# Side-chain swaps in a minibinder against an Acidobacteriota HTH protein

A phenylalanine, flanked in sequence by two glutamates, marks a largely helical site on the target, a DNA binding HTH domain-containing protein from an Acidobacteriota bacterium. The binder was a 93-residue minibinder with three helices. Every structure and effect described here was computed rather than measured.

Target sequence: MAEQNLNGRLYQIVDELVCRGVTLEQARREFERQFIVASLKSNRGNFCRSARSLGVHRNTLRNKVSDLGIGAEDYDLPGRRQPRRRGRPVNGAAVPEAPTS

Starting binder sequence: SEEGELNEEDLEMIRLIKSILDLAREIIEKIRRAKEEGESKERIRKLIILAYMLFSFLIVLLSKLQKRVPSEEVDELKETVQRTKEEFEKEQQ

Each design was made from the best design so far and compared with it. All swaps were in the binder, and residues of the target are identified as such.

## Design 1: Ser63Gly

Ser63, on binder helix 2, had no persistent contact with the target. Ser63Gly was predicted to have a neutral influence on binding. Glycine made no contact either, so there was probably little at stake for the interface. The starting design stayed in place.

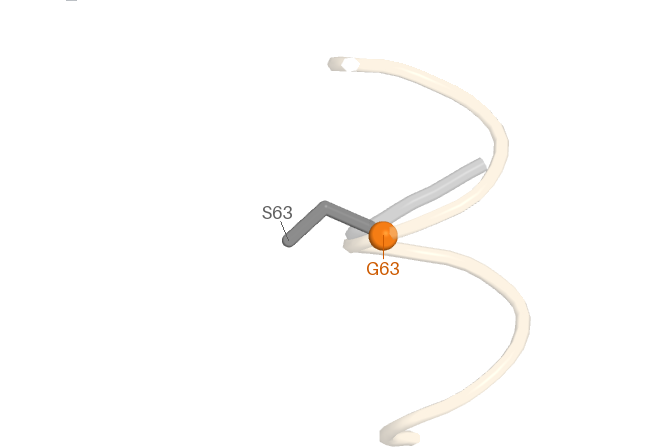
Ser63Gly, with the old side chain gray and the new residue orange; target residues, blue in the close-ups, are too distant to appear here. Only one of the repeated predictions is pictured each time, with dashes for its possible hydrogen bonds; some don't hold up in repeat predictions, and the text doesn't count them.

## Design 2: Lys30Leu and Ile59Thr

Lys30, on helix 1, only grazed target Ala2, while Ile59, on helix 2, lay against target Glu30. The binder bearing both swaps outperformed the starting design in the predictions and became the best design so far.

Leu30 settled against target Leu6. Thr59 kept the contact with target Glu30 and added a hydrogen bond to target Gln34. Each new side chain suited its neighbors, one nonpolar and one polar, so either or both could explain the gain.

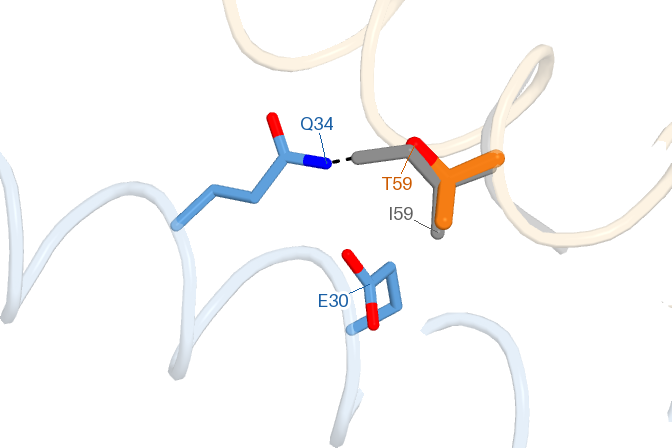
Ile59Thr beside target Glu30 and Gln34.

## Design 3: Ile27Leu and Phe57Leu

Ile27, on helix 1, contacted target Leu6, and Phe57, on helix 2, covered target Ile13, Val14 and Leu17. The expected effect on affinity was strongly detrimental, and the pair was dropped.

The complex could not be modelled with confidence, leaving no new contacts to read. Both swaps kept nonpolar character, which suggests that shape mattered in at least one of the two places.

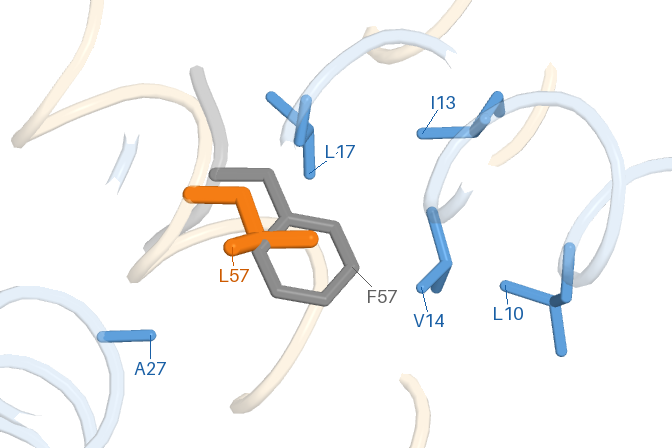
Phe57Leu among target Leu10, Ile13, Val14, Leu17 and Ala27.

## Design 4: Arg33Tyr and Phe57Tyr

Arg33, on helix 1, had no lasting target contact, whereas Phe57 rested on the nonpolar patch of target Ile13, Val14 and Leu17. The calculations indicated that these swaps strongly disfavored complex formation, and neither was kept.

No reliable binding arrangement emerged. Tyrosine may have pushed a hydroxyl into a patch with no polar partner for it, although a contribution from Arg33Tyr could not be excluded.

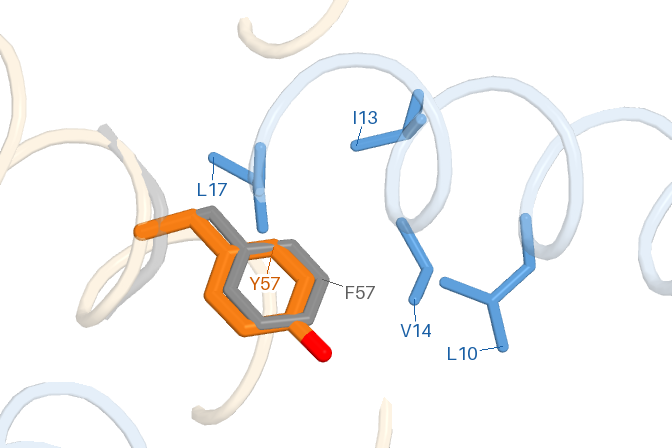
Phe57Tyr facing target Leu10, Ile13, Val14 and Leu17.

## Design 5: Leu16Ala and Glu26Leu

Both residues sat on helix 1, where Leu16 leaned on target Glu16 and Glu26 formed a salt bridge with target Arg9. Following the swaps, the complex showed severely impaired predicted binding, and the design was set aside.

The binder's placement became uncertain. Alanine offers less contact surface and leucine cannot pair with a charge, so helix 1 may have lost its hold at either position.

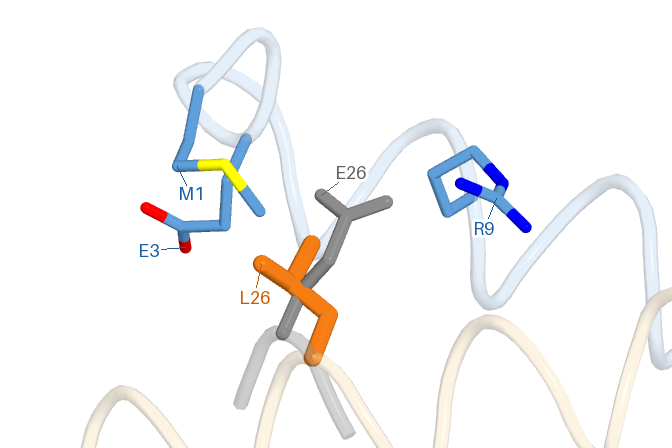
Glu26Leu near target Met1, Glu3 and Arg9.

## Design 6: Glu9Arg and Leu54Ile

Glu9, on helix 1, brushed target Arg20, and Leu54, on helix 2, lightly touched target Leu10 and Ile13. Together the swaps were predicted to disfavor binding, and they were not retained.

Both new residues kept the same faint contacts. Elsewhere, binder Leu16 gained contact with target Arg20 and binder Tyr52 lost contact with target Phe35. Repulsion between the arginines or a poorer fit of isoleucine within the helix was possible, but the contacts gave no clear explanation.

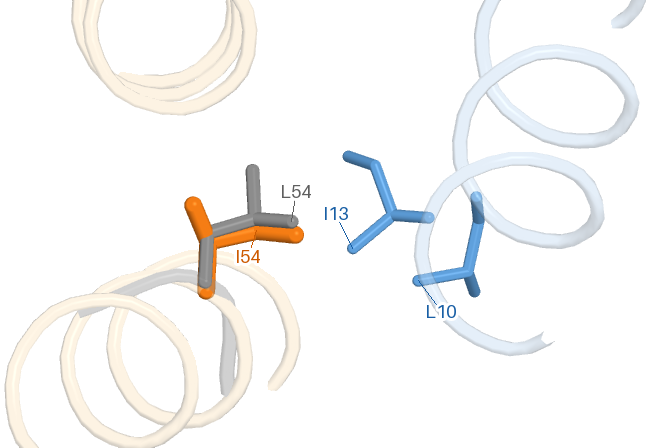
Leu54Ile next to target Leu10 and Ile13.

## Design 7: Leu30Met and Met53Leu

Leu30 lay against target Leu6, while Met53, on helix 2, reached target Leu10 and Phe31. The binder bearing these swaps was computed to outperform the best design so far and took its place.

Met30 just skimmed target Glu3, and Leu53 stayed against target Phe31. With no added packing, the contacts did not account for the gain. Leucine, being less flexible than methionine, may have fitted the aromatic ring at a smaller cost, but neither swap was tested alone.

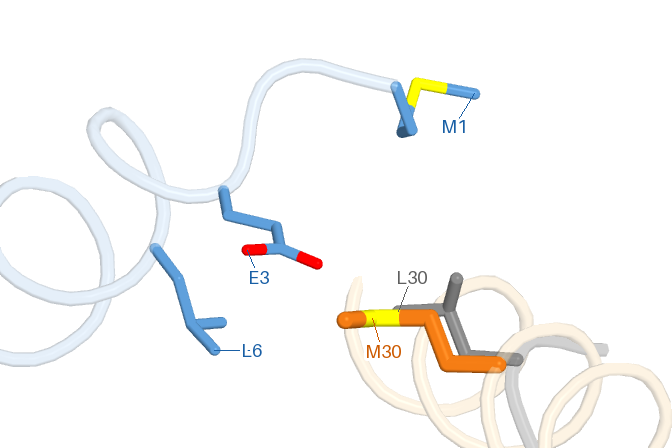
Leu30Met near target Met1, Glu3 and Leu6.

## Design 8: Glu9Leu and Leu16Ile

Glu9 sat at the fringe of target Arg20, and Leu16 contacted target Glu16. The predicted effect on affinity was very detrimental, so both swaps were discarded.

Leu9 remained at that fringe, and Ile16 touched target Arg20 as well as target Glu16. These contacts did not explain so large a loss. Isoleucine branches close to the backbone and suits helices less well than leucine, which may have mattered, as may the loss of charge at position 9.

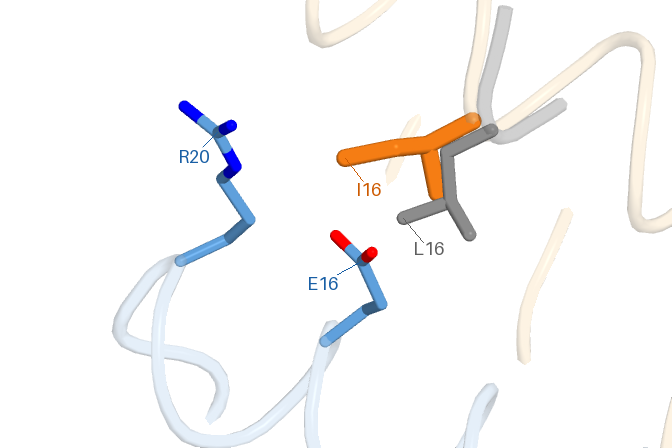
Leu16Ile alongside target Glu16 and Arg20.

## Design 9: Leu53Met and Lys67Ser

Leu53 rested against target Phe31, while Lys67, farther along helix 2, made no regular target contact. The calculations indicated that the pair disfavored complex formation, and it was left behind.

Met53 still met target Phe31 and Ser67 stayed clear, but binder Lys85 lost its hydrogen bond to target Gln34. Together with design 7, this was consistent with a preference for leucine at position 53, though a second swap clouded both comparisons.

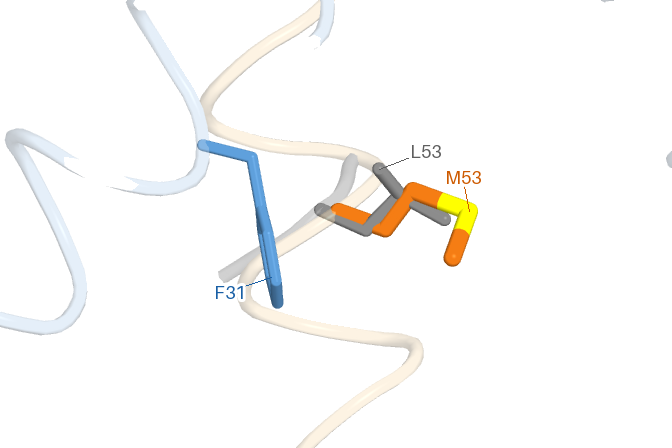
Leu53Met against target Phe31.

## Design 10: Thr59Leu

Thr59 contacted target Glu30 and hydrogen-bonded to target Gln34. Following Thr59Leu, the modelled complex showed impaired binding, so threonine was retained.

Leucine preserved the contact with target Glu30 but had no hydroxyl to offer target Gln34. This single swap pointed to the value of the hydrogen bond, which the original isoleucine had also lacked.

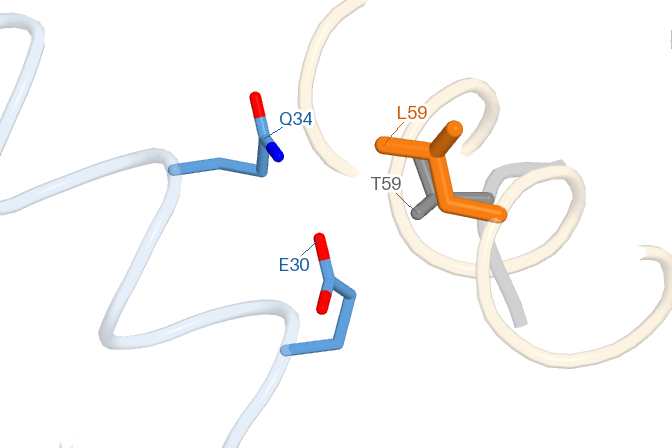
Thr59Leu with target Glu30 and Gln34.

## Design 11: Ile20Phe and Phe55Ser

Ile20, on helix 1, sat against target Ile13, and Phe55, on helix 2, had only a glancing contact with target Gln34. The swaps were predicted to disfavor binding heavily and were abandoned.

The prediction gave no dependable position for the binder. A ring at position 20 may have crowded target Ile13, or the much smaller serine may have deprived the binder's own helices of support.

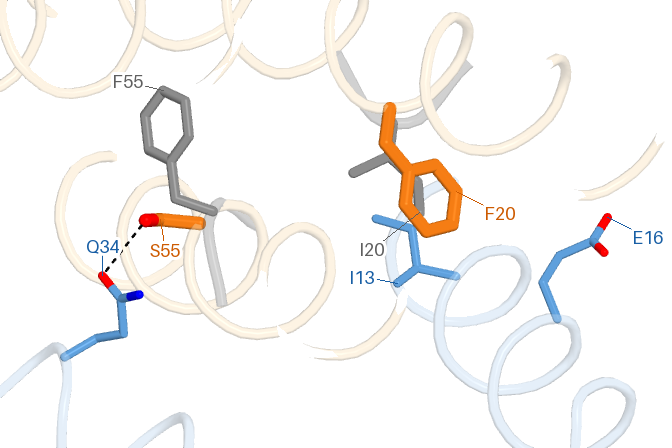
Ile20Phe and Phe55Ser with target Ile13, Glu16 and Gln34.

## Design 12: Phe55His and Val60Leu

Phe55 grazed target Gln34, while Val60, on helix 2, contacted target Val22 and Glu30. The binder bearing both swaps underperformed the best design so far in the predictions and was not pursued.

His55 remained marginal to target Gln34. Leu60 kept target Glu30 but lost Val22 in the target's loop. Leucine's shape may have suited that spot poorly, although the more polar ring at position 55 could also have been responsible.

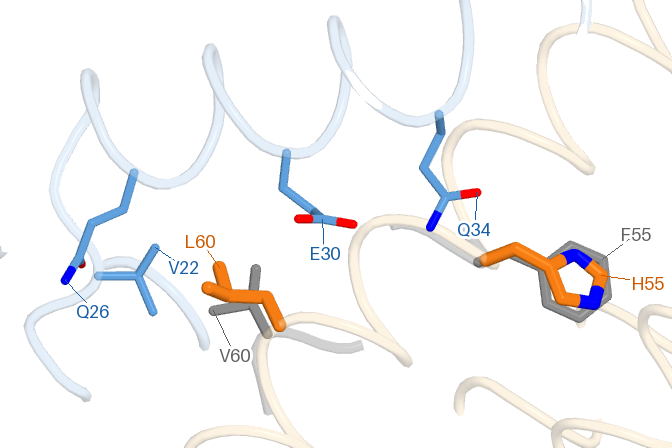
Val60Leu and Phe55His with target Val22, Gln26, Glu30 and Gln34.

## Design 13: Glu26Ile and Leu50Trp

Glu26 touched target Met1 and formed its salt bridge with target Arg9, while Leu50, on helix 2, contacted target Leu10. The computed effect on affinity was sharply detrimental, and neither swap went forward.

No trustworthy model of the complex resulted. Tryptophan may have been too bulky beside target Leu10. As in design 5, the acid at position 26 was also removed, which hinted at the salt bridge's importance without isolating it.

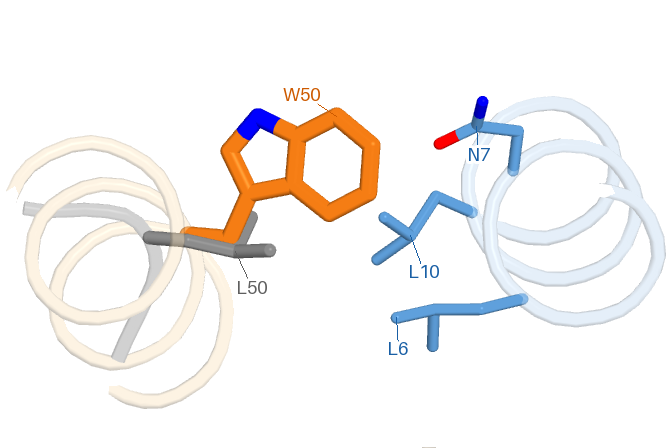
Leu50Trp near target Leu6, Asn7 and Leu10.

## Design 14: Met13Asp

Met13, on helix 1, made slight contact with target Arg20. The calculations indicated that Met13Asp was about neutral toward complex formation, and methionine stayed.

Asp13 formed a salt bridge with target Arg20, but binder Glu12 lost its own bridge to that residue. The arginine apparently traded one acidic partner for another, with no net benefit.

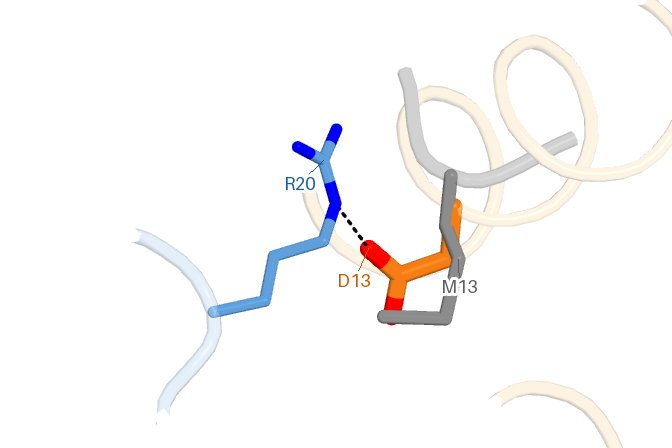
Met13Asp beside target Arg20.

## Design 15: Phe57Ala

Phe57 spanned target Ile13, Val14 and Leu17. Following Phe57Ala, predicted binding was impaired, and phenylalanine was kept.

Alanine reached only target Leu17, so the loss probably came from leaving the rest of the patch uncovered. The penalty was milder than in designs 3 and 4. Those larger losses may therefore have involved ill-fitting side chains, the accompanying swaps or the earlier binder background, beyond simply removing phenylalanine.

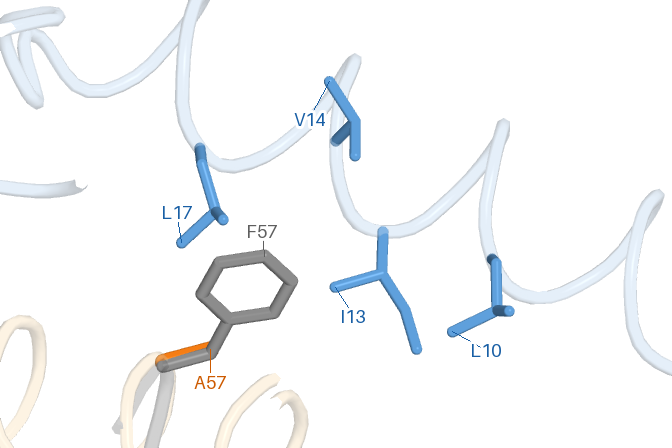
Phe57Ala opposite target Leu10, Ile13, Val14 and Leu17.

## Design 16: Tyr52Ile

Tyr52, on helix 2, lay against target Ala38. Tyr52Ile was predicted to favor binding, and this became the best design so far.

Isoleucine nestled among target Phe31, Gln34 and Phe35. The compact nonpolar side chain seemed to fit beside these aromatic rings better than the long tyrosine had. With no accompanying swap, the gain belonged to this position.

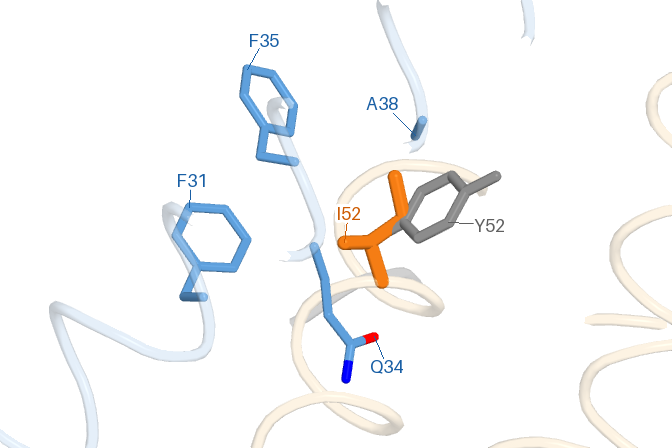
Tyr52Ile among target Phe31, Gln34, Phe35 and Ala38.

## Design 17: Glu9Gly and Val60Ile

Glu9 now had no consistent target contact, and Val60 touched target Val22, Gln26 and Glu30. The binder bearing these swaps was predicted to perform like the best design so far, which remained unchanged.

Gly9 brushed target Arg20, while Ile60 kept target Val22 and Glu30 but not Gln26. Binder Ile49 gained contact with target Phe31, and binder Lys64 lost contact with target Val22. These shifts may have cancelled, and the acid at position 9 appeared dispensable here.

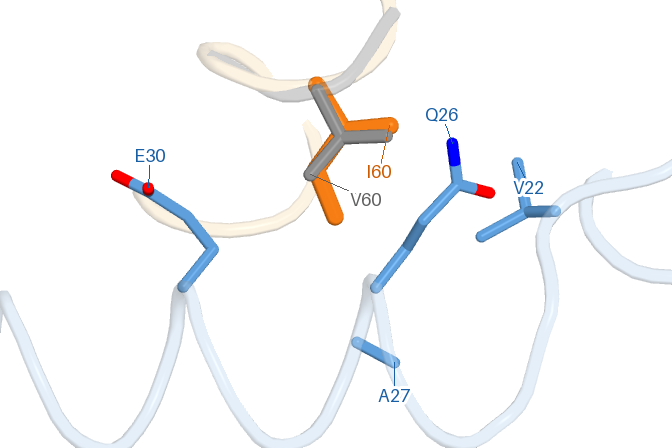
Val60Ile near target Val22, Gln26, Ala27 and Glu30.

## Design 18: Val60Ile and Gln92Leu

Val60 again started against target Val22, Gln26 and Glu30, while Gln92, on helix 3, had no sustained target contact. Essentially no effect on affinity was expected from the calculations, and the swaps were not adopted.

Ile60 behaved as before, and binder Lys64 again lost target Val22. Leu92 contacted target Ala38, with a backbone hydrogen bond to target Ser42. Binder Ile52 also reached target Ala38, and binder Glu89 gained packing against target Lys41. The added contacts may have been too peripheral to matter.

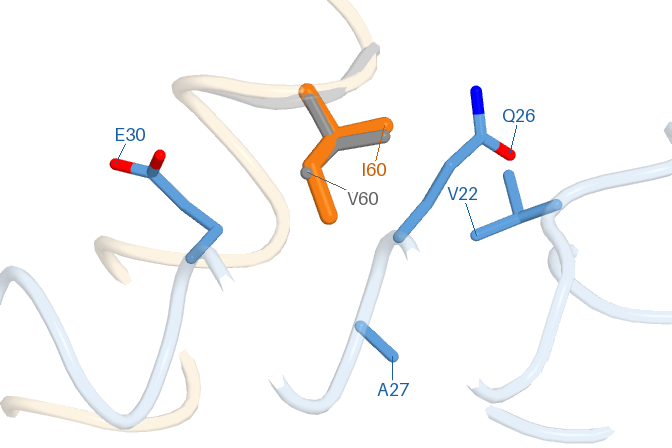
Val60Ile in the Gln92Leu design, with target Val22, Gln26, Ala27 and Glu30.

## The resulting binder

Design 16 was the overall best. It carried Lys30Met (by way of leucine), Tyr52Ile, Met53Leu and Ile59Thr. Its interface was modelled with confidence, and its predicted binding was far better than that of the starting design.

Final binder sequence: SEEGELNEEDLEMIRLIKSILDLAREIIEMIRRAKEEGESKERIRKLIILAILLFSFLTVLLSKLQKRVPSEEVDELKETVQRTKEEFEKEQQ

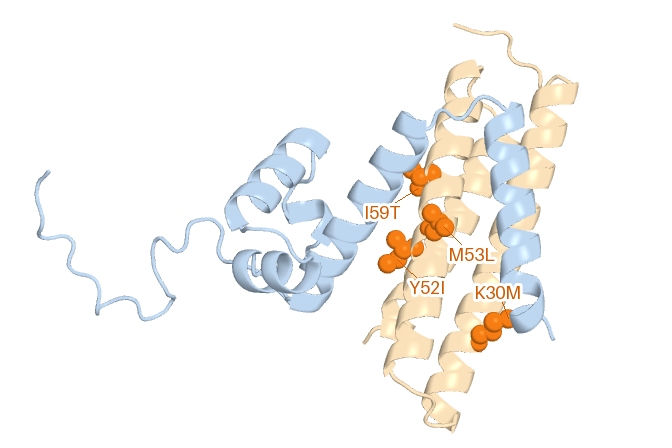
The final complex, with the target pale blue, the binder pale orange and side chains that differ from the start as orange spheres.

## What this target wants from a binder

The predictions favored well-fitted nonpolar side chains along binder helix 2. Single swaps supported isoleucine at position 52, beside target Phe31 and Phe35, and phenylalanine at 57, over target Ile13, Val14 and Leu17. Paired swaps gave weaker support for leucine at 53 and for valine or isoleucine at 60, near target Val22. Binder Ile20, Ile27, Met30 and Leu50 completed the modelled nonpolar face against target Leu6, Leu10 and Ile13.

Among polar contacts, the predictions most clearly favored threonine at 59, with its hydrogen bond to target Gln34. The best model also held salt bridges from binder Glu12, Glu26, Arg43 and Glu89 to target Arg20, Arg9, Glu3 and Lys41, respectively.

The predictions argued against alanine at 57 and leucine at 59. Paired swaps also suggested avoiding large rings at 20 and 50, nonpolar residues at 26, and replacement of Leu16, Ile27 or Phe55, though individual blame remained uncertain. Another acid near target Arg20 and extra contacts from the end of helix 3 brought no predicted gain.